# Antibody Fv design against a Lactobacillus delbrueckii SLAP domain-containing protein

A loop lysine, flanked by a tyrosine and an asparagine, stood out at this site because both antibody chains reached it. The target was a SLAP domain-containing protein from Lactobacillus delbrueckii, possibly a single domain of it. All structures and outcomes here reflect computational prediction, and none was measured in a lab.

Target sequence: MLKKVLQAGYNSFISASNVDGTTRTLKKNAYVYKKSKGKAVRYKNSVLKQNSQQQTYGSAVSIKGKKYYIIGVGKYIAKSDFK

Starting Fv: VH: EVQLQESGPSLVKPSQTLSLTCSVTGDPITLEDWSWIRKFPGNKLEYMGYIDFQGKTGYHPSLKSRISITRDTSKNQYYLQLNSVTTEDTATYYCASETGPVWGAGTTVTVSS VL: DIVLTQSPATLSVTPGDSVSLSCRASQSVDDELHWYQQKSHESPRLLIKYADELNSGIPSRFSGSGSGTDFTLSINSVETEDFGMYFCQQVYGVIYTFGGGTKLEIK

Backbone model:
Amino acid sequence: MLKKVLQAGYNSFISASNVDGTTRTLKKNAYVYKKSKGKAVRYKNSVLKQNSQQQTYGSAVSIKGKKYYIIGVGKYIAKSDFK
Amino acid sequence: EVQLQESGPSLVKPSQTLSLTCSVTGDPITLEDWSWIRKFPGNKLEYMGYIDFQGKTGYHPSLKSRISITRDTSKNQYYLQLNSVTTEDTATYYCASETGPVWGAGTTVTVSS
Amino acid sequence: DIVLTQSPATLSVTPGDSVSLSCRASQSVDDELHWYQQKSHESPRLLIKYADELNSGIPSRFSGSGSGTDFTLSINSVETEDFGMYFCQQVYGVIYTFGGGTKLEIK
């Protein structure tokens, strides 16, 4: 369900996800990732600042054995970067 | 379903500022990155720049001195301003999501005296 | 910026032919290359993402290959609906760039 929403940019993230966001706080500066062929790849060198708040959607998902939260359409932050 | 619609003038005089609006329905614009792309006569495409899910921007180096992309999250819209236009800026302008992507239908802008 | 060079500029074929379109990048973009089709009076349509992943709803006669600097879009048994412009786009950099396009036209 959430996986399908994040793969299909044609569908509404909100209408297809059926998952409310959870506000979480970063414990350190964090990279934003995208998923490319099953791997987490840096997204535009984007960095979110320590102590900023970020909405996450659903439970953490695994990419190559590491856990990530989904924070938007095709966007991920390592679970370990959150408080 | 996410939909994008461009709006703005179809004719702009040289040296003026071109201003376009992209209205987004289906999702809040804070969930995605959004771009402006233009197609010149002769079918060449140019990625002009983006505004990301946090409101940060990035611009094509050739446009950096005269382009601005902004957004209004309360209206679920994002905007293009292109200053000091010339006839070389005549093109069809598209707004698009970065993921998917989903494209607007495009709006043709002519720069002419 | 990252320059993408597409060749040939124009490709004239008969329906049923199989064709390959080339996209060459000025520096490695890993597998971060998309292919689009654009028909007259339409917005671009995503065909292939990340070099070789067929987009949902796109016919299996389309396929992509390559990595690094050399990429190929293949159309097995061209159909009349396939004529139009084809563009590659790199999504590796911060600013994405497009190739100059290949026009696929009926012979």
């Amino acid at each position: 369900m959430l996986k399908k929403v994040l793969q299909a940019g044609y569908n509404s993230f909100i209408s297809a996800s059926n998952v409310d966001g959870t506000t979480r706080t970063l414990k350190k500066n964090a990279y934003v990732y995208k998923k490319s062929k099953g791997k987490a790849v840096r997204y535009k060198n984007s960095v979110l600042k320590q102590n900023s708040q970020q909405q996450t959607y659903g439970s953490a998902v695994s990419i190559k054995g590491k856990k990530y939260y989904i924070i938007g359409v095709g966007k991920y932050i390592a679970k370990s970067d959150f408080k | 379903e996410v939909q994008l619609q461009e709006s703005g003038p179809s004719l702009v005089k040289p040296s003026q500022t071109l201003s376009l609006t992209c209205s987004v329905t289906g999702d809040p614009i804070t969930l995605e990155d959004w771009s402006w792309i233009r197609k010149f006569p002769g079918n060449k495409l140019e990625y002009m720049g983006y505004i990301d899910f946090q409101g940060k921007t990035g611009y094509h180096p050739s446009l950096k001195s005269r382009i601005s992309i902004t957004r209004d999250t309360s209206k679920n819209q994002y905007y293009l301003q292109l200053n000091s236009v010339t006839t070389e800026d005549t093109a069809t302008y598209y707004c698009a999501s970065e993921t998917g992507p989903v494209w607007g239908a495009g709006t043709t802008v002519t720069v002419s005296s | 910026d990252i320059v993408l060079t597409q060749s040939p500029a124009t490709l004239s074929v008969t329906p049923g032919d199989s064709v390959s379109l080339s996209c060459r990048a000025s520096q490695s973009v890993d597998d971060e290359l998309h292919w689009y089709q654009q028909k007259s009076h339409e917005s671009p349509r995503l065909l292939i993402k990340y070099a070789d992943e067929l987009n949902s709803g796109i016919p299996s006669r389309f396929s992509g290959s390559g990595s690094g600097t050399d990429f190929t879009l293949s159309i097995n048994s061209v159909e009349t609906e396939d004529f139009g412009m084809y563009f590659c786009q790199q999504v590796y950099g911060v600013i994405y760039t497009f190739g100059g396009g290949t026009k696929l036209e009926i012979k």

Numbering runs sequentially along each chain. The central lysine was target K44. The heavy chain also covered target Y43, V73 and K75, while the light chain faced target K34, S36 and K37.

## The rim of CDR-H1

Heavy-chain D27->W was predicted to bind better and became the current lead. The aspartate had hydrogen-bonded to target S12, whereas the tryptophan lay against target Y10. The pose shifted, and heavy-chain E32 lost its salt bridge to target K75. Aromatic contact plausibly outweighed these polar losses.

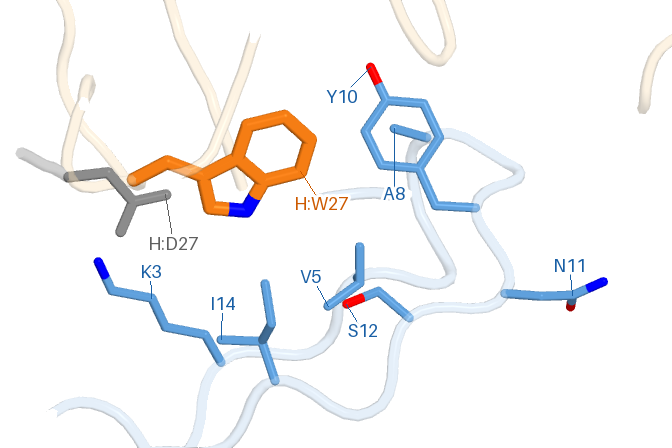
Heavy-chain D27->W near target Y10 and S12, with the old side chain gray, the new one orange and target residues blue. The close-ups each come from a single predicted structure, whose polar contacts are dashed; the text counts only contacts that most of the models share.

## The lysine-rich face and the loops around it

Light-chain D31->Y + V94->D made predicted binding stronger, and both were carried forward. In CDR-L1, the tyrosine stayed against target K37 but gave up the salt bridge. In CDR-L3, the aspartate kept the backbone hydrogen bond to target K44 and added hydrogen bonds to target N45, which a valine side chain cannot make. The heavy-chain E32 salt bridge also returned. Neither mutation could be credited alone.

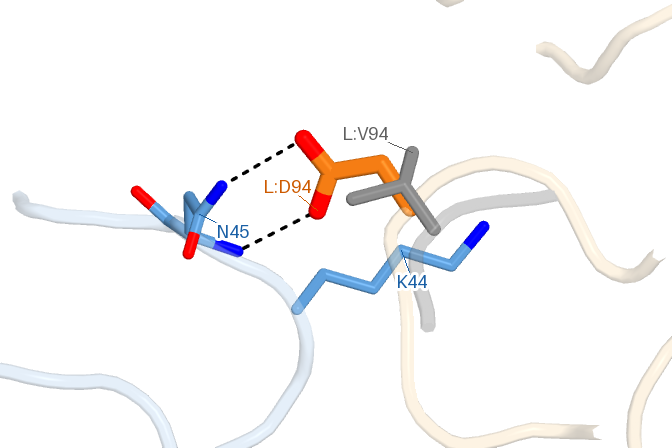
Light-chain V94->D beside target K44 and N45.

Heavy-chain T99->N + light-chain D52->T was predicted to be neutral, so the lead stayed. The CDR-H3 asparagine traded contact with target Y10 for a hydrogen bond to the target V73 backbone. In CDR-L2, a hydrogen bond replaced the salt bridge to target K37.

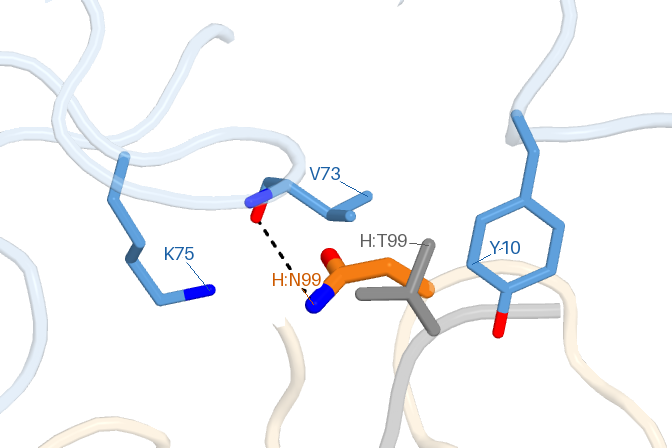
Heavy-chain T99->N among target Y10, V73 and K75.

Light-chain E32->P + D94->T gave a far poorer predicted binder and was dropped. Proline lost the glutamate's salt bridge to target K34 and hydrogen bond to target S36. Threonine only grazed target N45 and no longer held K44, and the pose moved. Removing two acids from this basic face probably hurt, though proline may also have distorted CDR-L1.

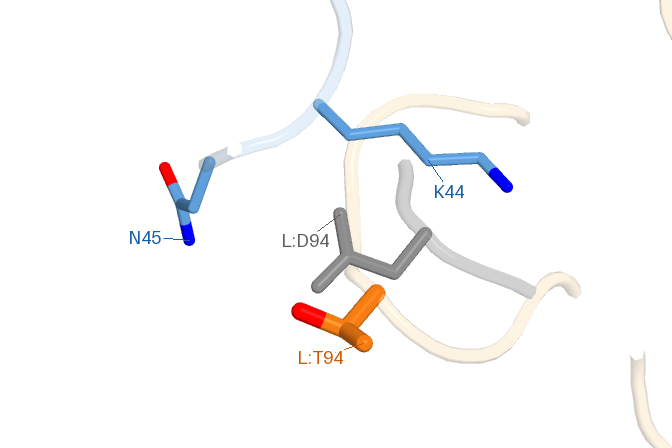
Light-chain D94->T next to target K44 and N45.

Heavy-chain E32->N left predicted binding about the same and was not kept. Asparagine still touched target V73 in a shifted pose but lost the salt bridge to target K75. That bridge seemed dispensable, perhaps because heavy-chain D33 paired with the same lysine.

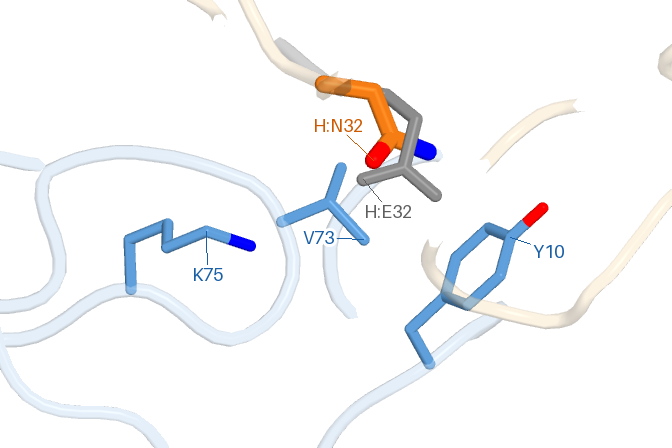
Heavy-chain E32->N near target V73 and K75.

Light-chain D52->S was also computed to be neutral, and the lead was unchanged. Like threonine before it, serine hydrogen-bonded to target K37 in place of the salt bridge. A small polar group appeared sufficient here.

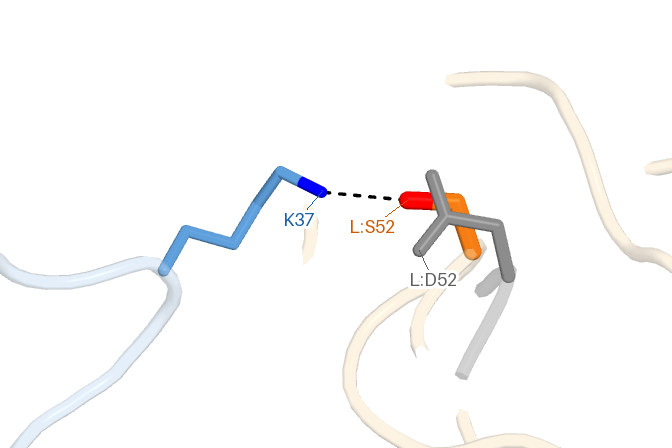
Light-chain D52->S facing target K37.

## CDR-H1 and CDR-H2 around target V73 and K75

With heavy-chain E32->I + Q54->H, predicted binding hardly changed, and neither was retained. Isoleucine preserved the contact with target V73 without bridging to K75. In CDR-H2, histidine reproduced the glutamine's contact with target L48 and hydrogen bond to target Q54, so it was close to a like-for-like exchange.

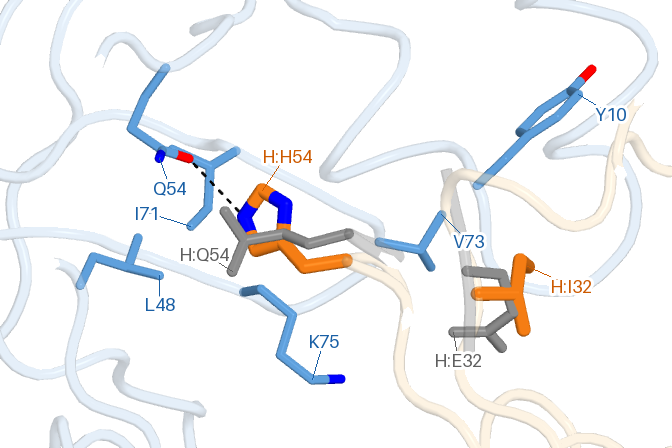
Heavy-chain E32->I + Q54->H with target L48, Q54, V73 and K75.

Heavy-chain G26->N + D33->W was predicted to bind about as well as the lead, which remained in place. Position 26 made no lasting contact either way. Tryptophan lost the aspartate's hydrogen bond to target Y43 and salt bridge to K75, but spread across target Y43, K44, S46 and K75. That broader contact may have compensated, with heavy-chain E32 still supplying an acid.

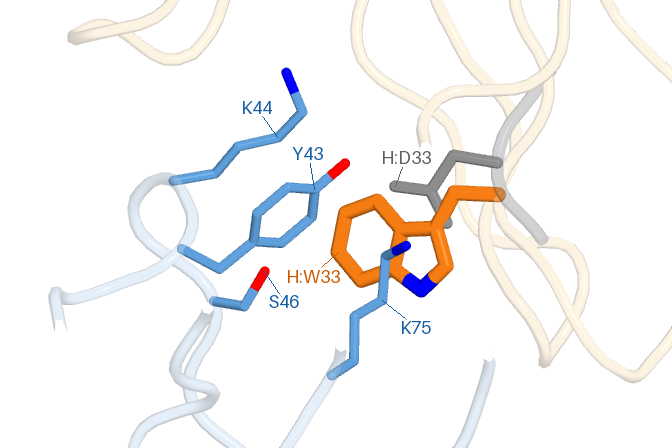
Heavy-chain D33->W against target Y43, K44, S46 and K75.

Heavy-chain T30->R + E32->N was computed to be favorable and became the current lead. Threonine had made no steady contact, while arginine reached the backbone of target V19. Asparagine again kept target V73 and gave up K75. The pose shifted, bringing heavy-chain F53 against target Y43. Since E32->N alone had been neutral, the gain seemed to involve position 30, though not necessarily through its new hydrogen bond.

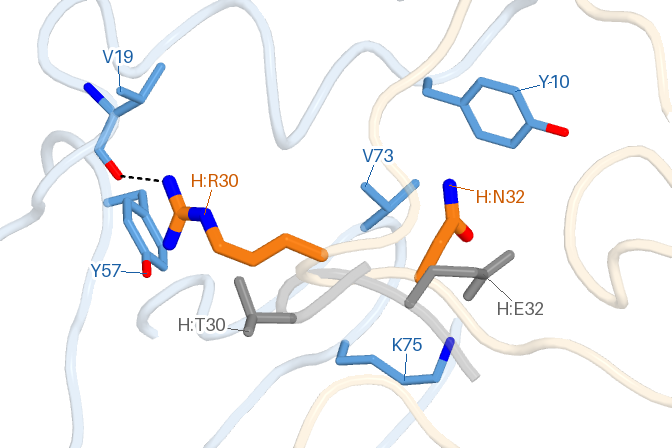
Heavy-chain T30->R + E32->N with target V19, V73 and K75.

## CDR-L3 at target K44

Light-chain Y96->R was predicted to be deleterious and was discarded. The tyrosine had rested against target K44. Arginine instead put a positive charge near target K34 and K44, so repulsion probably added to the loss of the ring.

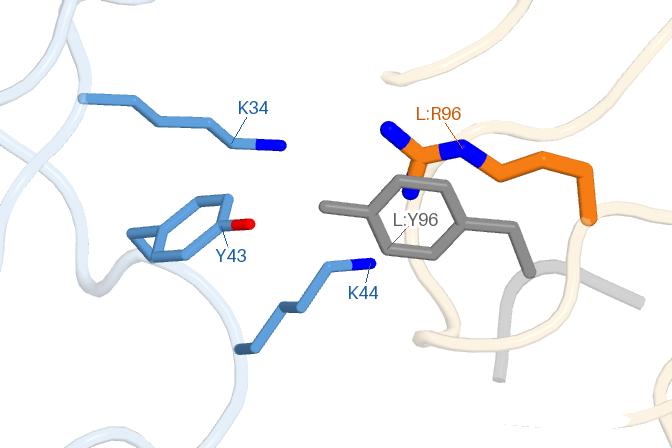
Light-chain Y96->R near target K34 and K44.

Light-chain G93->D + Y96->E made predicted binding much weaker, and the lead stood. Despite the nearby lysines, neither acid found a stable partner. The glycine's slight contact with target K44 and the tyrosine's fuller one both disappeared, and the pose changed. Complementary charge apparently was not enough, and replacing glycine may also have strained the loop.

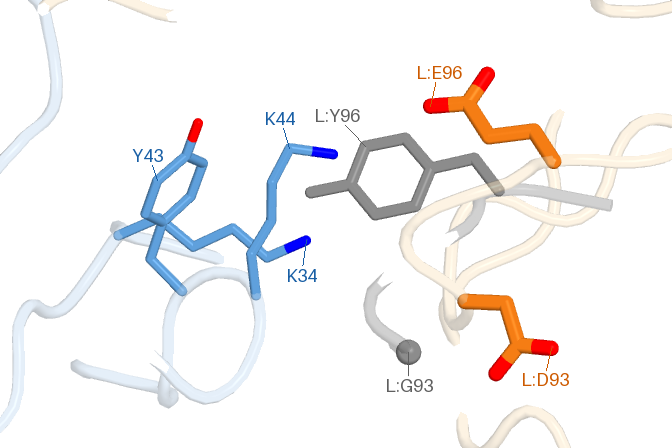
Light-chain G93->D + Y96->E near target K34, Y43 and K44.

## The heavy-chain loops and their neighbors

Heavy-chain D33->W, this time alone, was predicted to bind far worse and was rejected. Tryptophan touched target Y43 and K75 but lost the hydrogen bond and salt bridge to them. The pose shifted, and heavy-chain F53 came away from both residues. Unlike the earlier background, this lead lacked heavy-chain E32, so the mutation removed the remaining acid paired with K75. That may explain why the same substitution fared so differently.

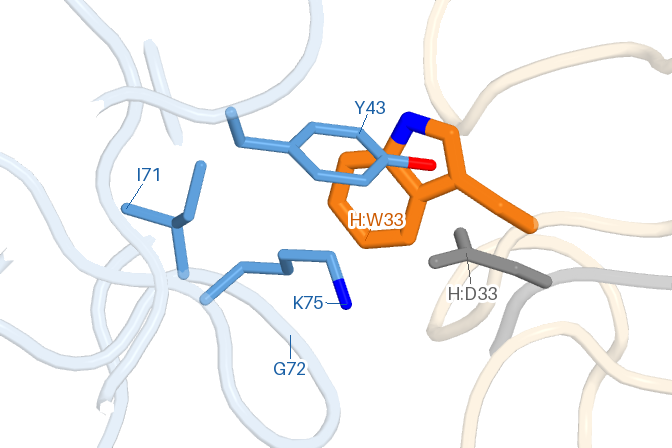
Heavy-chain D33->W beside target Y43 and K75.

Heavy-chain P28->S + L31->S yielded a poorer predicted binder and was set aside. Position 28 had no steady contact before or after. Serine at 31 kept the backbone hydrogen bond with target V73, but touched target F13 where leucine had met Y57. In the altered pose, heavy-chain F53 lost target V32 and Y43. Reduced hydrophobic contact was a plausible cause.

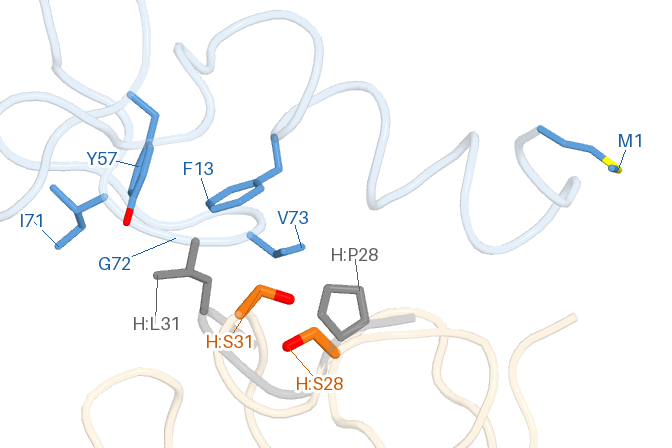
Heavy-chain P28->S + L31->S with target F13, Y57 and V73.

Heavy-chain P28->T had essentially no effect on predicted binding and was not adopted. Threonine gained a contact with target A16 that proline had lacked. This tolerance suggested that losing the leucine had mattered more in the previous step.

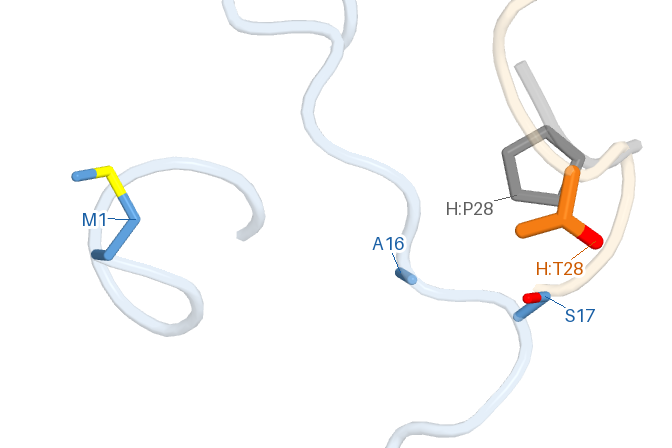
Heavy-chain P28->T near target A16.

Predicted binding was weaker with heavy-chain D33->N + light-chain Y96->M, so the lead was kept. Asparagine preserved the hydrogen bond to target Y43 but not the salt bridge to K75, and methionine lost contact with target K44. New salt bridges, from heavy-chain E98 to target K75 and light-chain D94 to target K44, did not make up the difference. Either mutation could have been responsible.

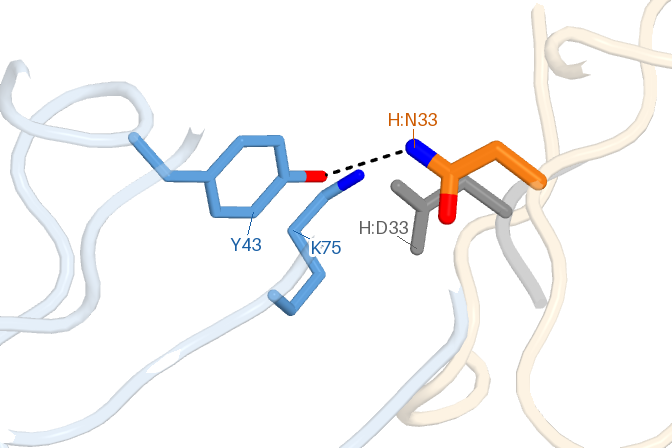
Heavy-chain D33->N with target Y43 and K75.

Heavy-chain E98->G was predicted to be neutral and was not carried forward. It removed the CDR-H3 salt bridge to target K44, and light-chain Y96 also lost contact with that lysine. The contacts did not explain why this cost so little.

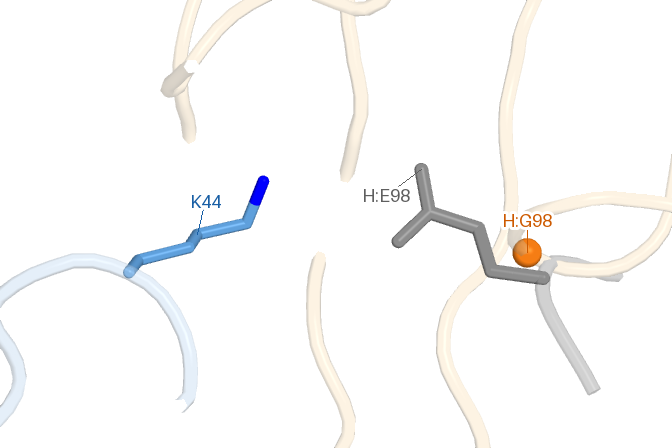
Heavy-chain E98->G near target K44.

Heavy-chain G26->K + R30->P came out level in predicted binding, leaving the lead as it was. Glycine had only brushed target M1, and lysine made no steady contact. Proline lost the hydrogen bond to target V19, which suggested that this bond was not the main source of the earlier gain.

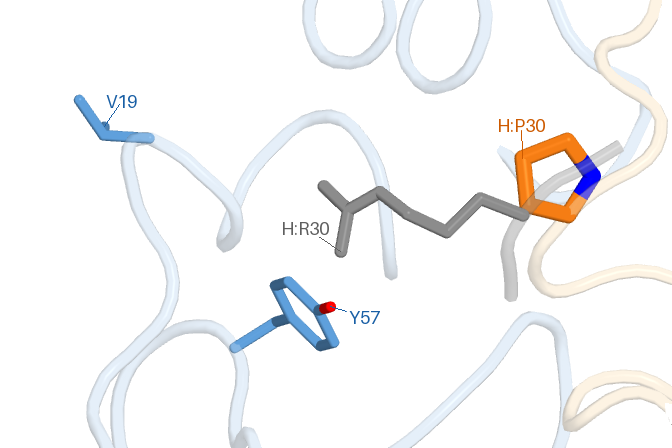
Heavy-chain R30->P near target V19 and Y57.

## What the target wants from a binder

The best design carried heavy-chain D27->W + T30->R + E32->N and light-chain D31->Y + V94->D. It was predicted to bind far better than the starting Fv, with moderate confidence in the modelled interface.

Final Fv: VH: EVQLQESGPSLVKPSQTLSLTCSVTGWPIRLNDWSWIRKFPGNKLEYMGYIDFQGKTGYHPSLKSRISITRDTSKNQYYLQLNSVTTEDTATYYCASETGPVWGAGTTVTVSS VL: DIVLTQSPATLSVTPGDSVSLSCRASQSVDYELHWYQQKSHESPRLLIKYADELNSGIPSRFSGSGSGTDFTLSINSVETEDFGMYFCQQVYGDIYTFGGGTKLEIK

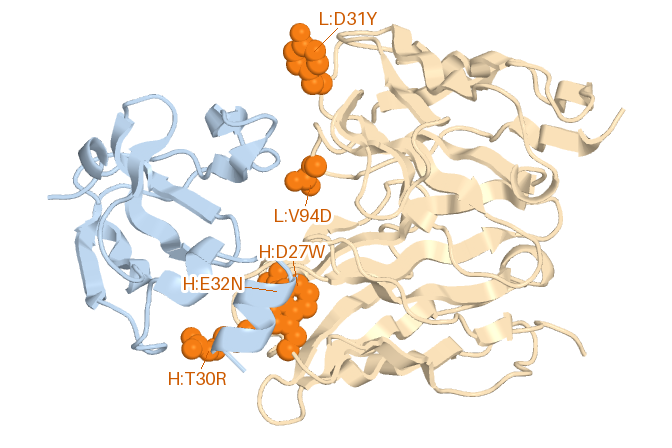
The final complex, with the target pale blue, the binder pale orange and side chains that differ from the start as orange spheres.

The predictions favored large hydrophobic side chains in CDR-H1: tryptophan at heavy-chain 27 against target V5 and Y10, and probably leucine at heavy-chain 31 against target Y57. Heavy-chain F53, never varied, covered target V32, Y43, I71 and K75. Tyrosine was preferred at light-chain 96, beside target K44, since every variant that replaced it was predicted to bind worse.

Acids were favored at particular places. Heavy-chain D33 served target Y43 and K75, especially once heavy-chain E32 was gone. Light-chain E32 at target K34 and S36, and light-chain D94 by target K44 and N45, also looked valuable, although both were changed only in pairs. The salt bridges from light-chain D52 and heavy-chain E98 were individually dispensable, and heavy-chain 26, 28 and 32 tolerated substitution.

The predictions argued against a positive charge between target K34 and K44, against adding acids to CDR-L3 at the expense of its glycine and tyrosine, and against removing both CDR-H1 acids that faced target K75.